The target is a rhodanese-like protein from Desulfurobacteriaceae.

Target sequence: MLKEKIMKMDIEFLASGGHKIGVDKFIELWKSGKAIMLDVRFKEEVNLCSFNFGINIPLDQLPQNLDKIPKDKLVATFCPEKIRATLAYAYLISEGFENVKILATSAADLADKIRPGLIRKLKESDR

Starting nanobody, numbered sequentially along the chain: QVQLVESGGGLVQAGGSLRLSCAASGNVLFIYGGGWYRQTPGSQRELVATINDDGSNYAGNTNYVDSVKGRFTISGDNAKNTVYLQMSSLKPEDTAVYYCNLLIQEIGVFLADDYWGQGTQVTVSS

This is the structural model for those sequences.
Amino acid sequence: MLKEKIMKMDIEFLASGGHKIGVDKFIELWKSGKAIMLDVRFKEEVNLCSFNFGINIPLDQLPQNLDKIPKDKLVATFCPEKIRATLAYAYLISEGFENVKILATSAADLADKIRPGLIRKLKESDR
Amino acid sequence: QVQLVESGGGLVQAGGSLRLSCAASGNVLFIYGGGWYRQTPGSQRELVATINDDGSNYAGNTNYVDSVKGRFTISGDNAKNTVYLQMSSLKPEDTAVYYCNLLIQEIGVFLADDYWGQGTQVTVSS
């Protein structure tokens, strides 16, 4: 239940960032297969600008689609202004997902990371 | 199961350098930070250096005990689940067993917990 999870969110949990993950660390975990993005934007937003780091389930459709979300990876919730991502985070942890974090980024910052330098690093790891 | 493997200790002449490594293996999801501690016989384990992630974009906050500032550098490599201690300008008083501590969240576990290595001996001869 959400109550039990909130009671664990003490000073140490929040100060250590237990609820969130930055873009650089997310990309490293995603590359290694340990993390996916859960993009909770509407399909229409994703059709205009896709971030292909995982799956898209709009926030209002999330309760009916929990079976599509892995429990053996970090699930990083995303939306441009974090509000929808925060609600998705809270809902998922209330439903028994243990490894969920809010992706602490704006859409602009995320897009800025997707440059040839990153692509070269990803290809070097695949060698 | 999470296991920590420390390496890089040994015997070195005063003024020399060593690099300690602490690698986590097993069911590791996320490492929030780590530290190095040292202990001599009959004394309490003392903090040497820490590195912590505050959960934002990738950046480590480091802290050092005064006696090692400017000589030791703590760093991390998230891709390798490893924290390092680069020790330079070593002195005989740096002789101790060095222990790593990592704050690790396991896959399928909501809270992180502290894990400790078994220790590695560093001996600095005069």

All structures and effects on binding described here are computed predictions, not laboratory measurements.

Q: If we introduce L29F in the binder's CDR1, should we expect an improvement?

A: No, expect no meaningful change. Leucine rests against target L74 and N99, and phenylalanine does the same. Either hydrophobic side chain seems to serve this patch, so the parent sequence keeps leucine.

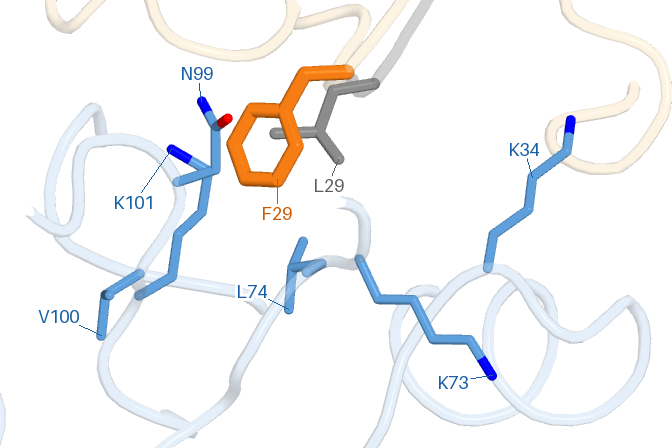
L29F beside target K73, L74 and N99, with the old side chain gray, the new one orange and target residues blue. Here and below, any dashes link polar atoms that lie close in one sampled model; only those that persist from model to model count as bonds in the text.

Q: Would you keep the CDR3 mutant F110K or drop it?

A: Drop it; predicted binding suffers greatly. Phenylalanine nestles among target K5, K8, F13 and E98, whereas the lysine mutant cannot be placed reliably on the target. Losing the ring and bringing a positive charge near target lysines are plausible causes.

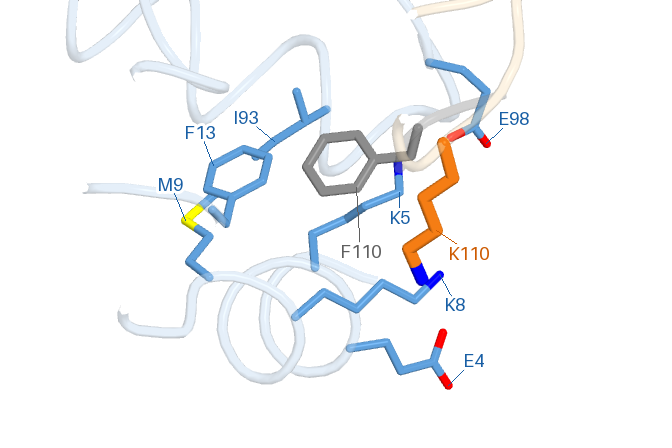
F110K laid onto the parent's pose, near target K5, K8, F13 and E98.

Q: Would F110R bind more weakly than the parent sequence, or more strongly?

A: Much more weakly, the prediction says. The phenylalanine contacts again give way to an uncertain binding arrangement. Arginine has a flat end that can stack, but its charge probably suits the neighborhood of target K5 and K8 no better than lysine's.

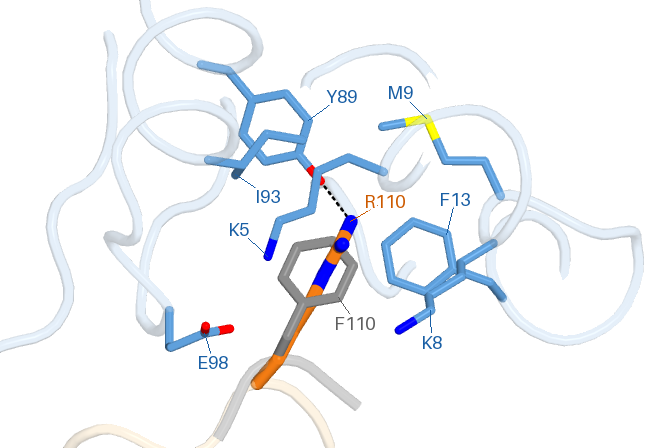
F110R with target K5, K8, F13 and E98.

Q: Should we expect G55Q, in CDR2, to improve the binder?

A: No, expect about the same result. Glycine forms a backbone-to-backbone hydrogen bond with target G22, while glutamine only grazes target G22, D24 and K25. That bond appears dispensable, but the replacement brings no advantage and glycine stays.

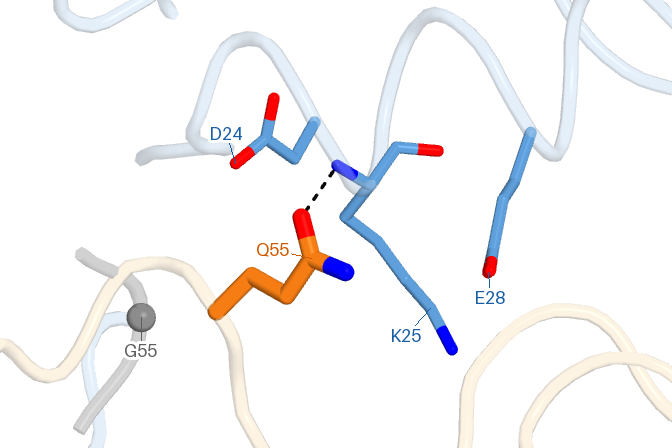
G55Q near target D24, K25 and E28, with the old binder laid onto the new pose.

Q: Would you keep or drop G55W?

A: Either way; predicted binding hardly shifts. Tryptophan gives up the bond to target G22 and finds no lasting contact of its own. The position seems to tolerate bulk without using it, and the parent sequence is unchanged.

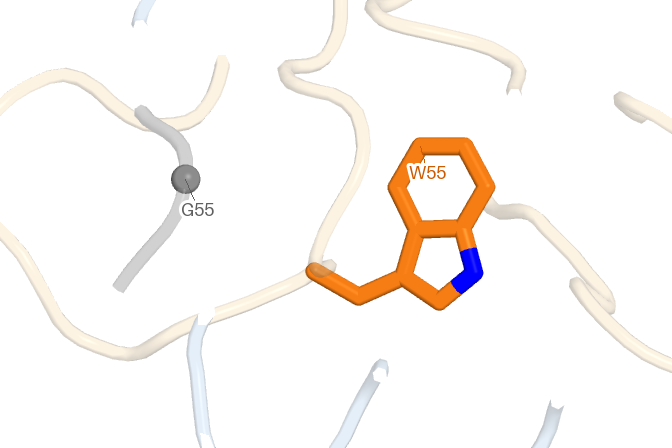
G55W with the old binder laid onto the new pose and no target residue close enough to draw.

Q: Would the CDR1 mutant F30Y bind more weakly or more strongly?

A: More strongly, according to the prediction, and F30Y joins the parent sequence. Phenylalanine lies against target I21, K25 and K101. Tyrosine retains those contacts, reaches target L29 and L74, and hydrogen-bonds to target K25.

A ring with a polar tip plausibly suits this mix of hydrophobic side chains and lysines. Changes elsewhere may also count: binder A79 and Q105 gain hydrogen bonds to target K34 and E98 respectively, while binder E106 and V109 lose theirs to target N99.

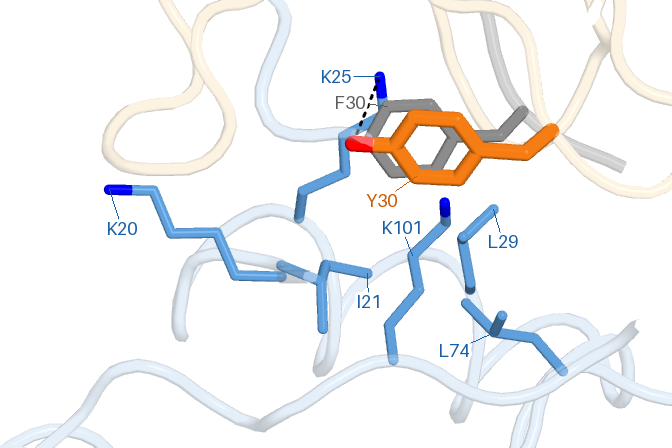
F30Y among target I21, K25, L29, L74 and K101.

Q: If we introduce I107L in CDR3, should the binder improve?

A: No, expect a steep decline. Isoleucine touches target D72, and leucine touches both D72 and K73, so the local contacts do not explain the result. Farther away, binder Y30 loses target I21 and binder A79 loses its bond to target K34. The change in branching may shift the overall fit, although other contacts are gained.

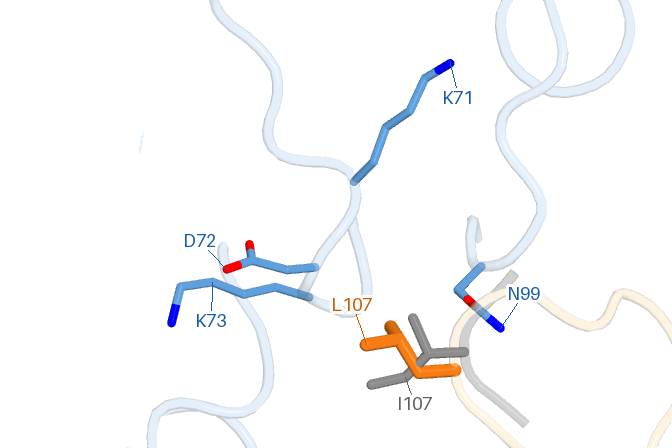
I107L beside target K71, D72, K73 and N99.

Q: Is V109K, also in CDR3, a mutant to keep or to drop?

A: Drop it; modelled binding suffers. Valine only brushes target E98, while lysine makes a backbone hydrogen bond to target N99 and no salt bridge. Binder I31 and N78 lose contacts with target K25, and binder Y30 loses target I21, which may outweigh the gain.

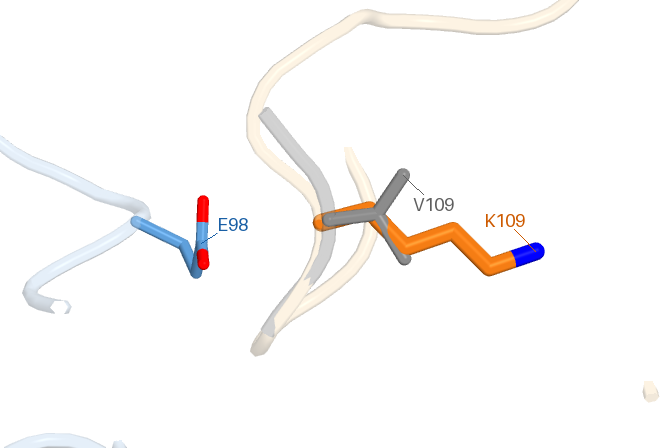
V109K next to target E98.

Q: Would D54L, in CDR2, bind more weakly than the parent sequence, or more strongly?

A: Far more weakly, by prediction. Aspartate sits at the edge of target A15, S16, G17 and K20, whereas leucine makes only glancing contact with target E28. Such light contacts do not explain so large a drop. Aspartate might support the loop's shape or complement the charge of target K20.

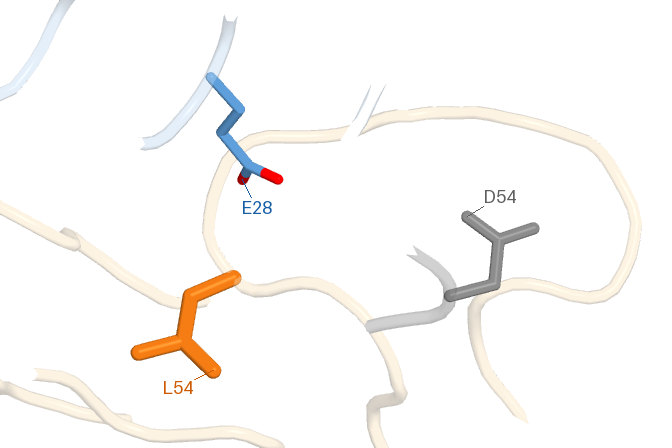
D54L near target E28, with the old binder laid onto the new pose.

Q: Should we expect an improvement from L29K in the binder's CDR1?

A: No, expect a large decline. Leucine leans on target L74 and N99, but with lysine no dependable complex emerges. Since phenylalanine is tolerated here, the position probably needs hydrophobic character more than an exact shape.

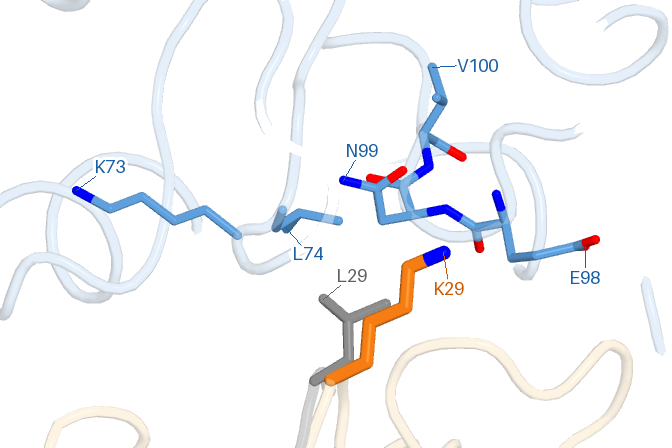
L29K laid onto the parent's pose, near target K73, L74 and N99.

Q: Would you keep the V109R mutant or drop it?

A: Drop it; binding is predicted to weaken. Like lysine, arginine trades valine's faint contact with target E98 for a backbone hydrogen bond to target N99. Binder N57 gains contacts, while binder Y30 loses target L29. The cause is unclear, but neither positive replacement pairs with the nearby glutamate.

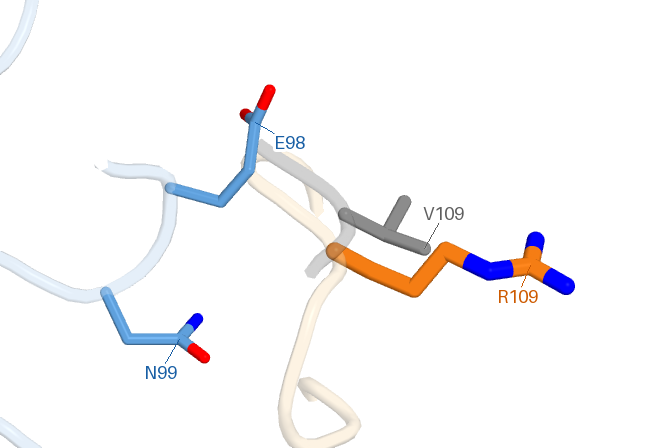
V109R beside target E98 and N99.

Q: Would Y30W make binding weaker or stronger?

A: Much weaker, the prediction suggests. Tryptophan still meets target L29, L74 and K101, but lacks tyrosine's contacts with target I21 and K25, including the hydrogen bond. Neighboring binder I31 also loses its backbone bond to target K25. The larger ring system probably fits less well than either single ring.

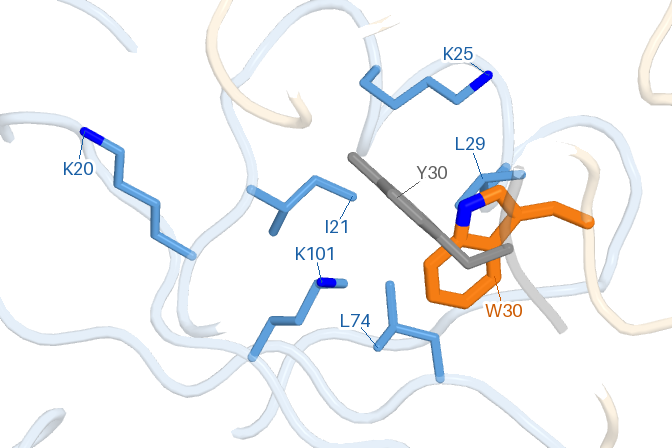
Y30W among target I21, K25, L29, L74 and K101.

Q: If we introduce F110L, should we expect the binder to improve?

A: No, expect a sharp decline. Phenylalanine sits against target K5, K8 and F13 in the current parent, while the leucine mutant has no trustworthy placement. Leucine is uncharged, so charge repulsion cannot explain all the replacements here. The site seems to need the aromatic ring itself, perhaps to lie against target F13 and the lysines' hydrocarbon stems.

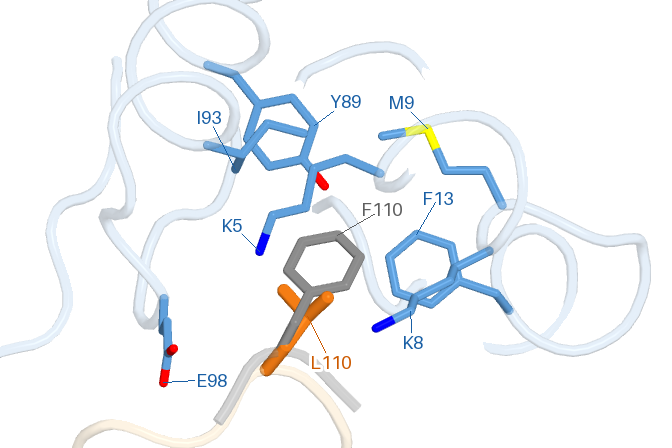
F110L with target K5, K8, M9 and F13.

Q: Would you keep or drop L103R, in CDR3?

A: Keep it; predicted binding improves, and L103R joins F30Y in the parent sequence. Leucine has no consistent contact with the target, whereas arginine forms a salt bridge with target E12. Its length and positive charge appear to recruit an unused partner. Binder L29 also picks up a contact with target K73.

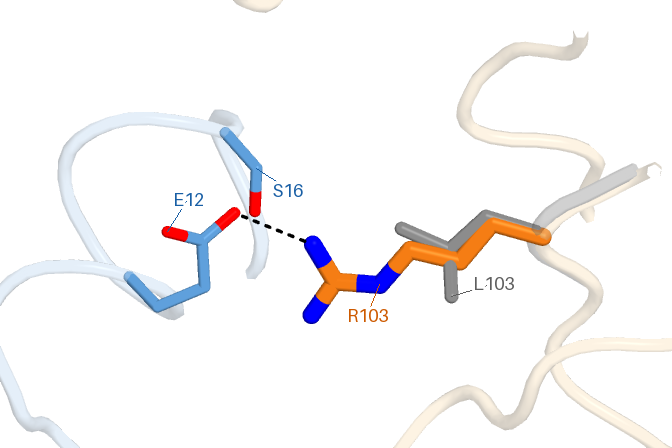
L103R near target E12 and S16.

Q: Would R103Y bind more weakly than this parent sequence, or more strongly?

A: More weakly, as modelled, so arginine stays. Tyrosine only skims target E12, and the salt bridge disappears, along with the contact between binder L29 and target K73. With both leucine and tyrosine trailing arginine, charge and reach probably matter more here than bulk.

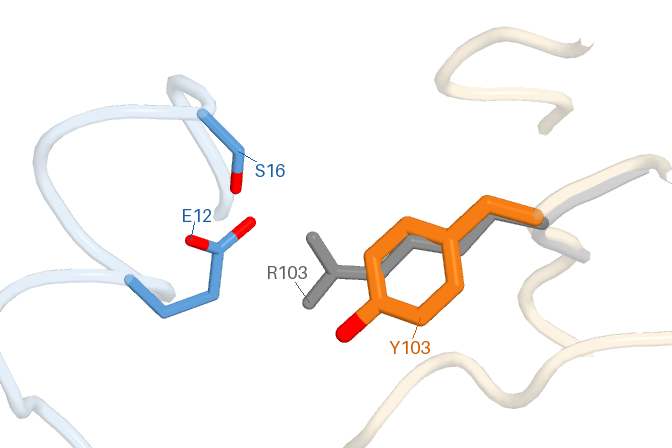
R103Y near target E12 and S16.

The best design overall is F30Y+L103R. It is predicted to be far better than the starting nanobody, and its interface is modelled with confidence.

Final sequence: QVQLVESGGGLVQAGGSLRLSCAASGNVLYIYGGGWYRQTPGSQRELVATINDDGSNYAGNTNYVDSVKGRFTISGDNAKNTVYLQMSSLKPEDTAVYYCNLRIQEIGVFLADDYWGQGTQVTVSS

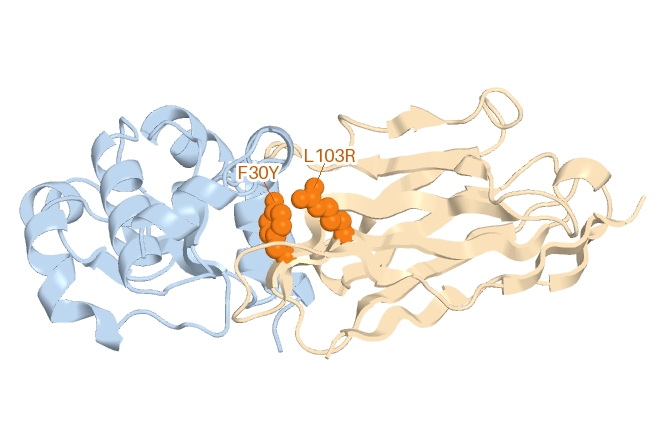
The whole final complex, with the target pale blue, the binder pale orange and the F30Y+L103R side chains as orange spheres.

The predictions favor a binder that grips this target through CDR1 and CDR3. In CDR1, they favor a hydrophobic residue at position 29, leucine or phenylalanine, against target L74 and N99. Tyrosine is preferred at binder position 30, where it spans target I21, K25, L29, L74 and K101, although its hydrogen bond to K25 is not seen in the final complex. In CDR3, they favor arginine at 103 to pair with target E12, isoleucine at 107 against target D72, and phenylalanine at 110 against target K5, K8 and F13.

Binder D54 and V109 are best retained despite their light contacts, while position 55 accepts glutamine or tryptophan without benefit. The predictions argue against lysine at binder position 29, tryptophan at 30, leucine at 54 or 107, a positive charge at 109, and giving up either the salt bridge at 103 or the aromatic ring at 110.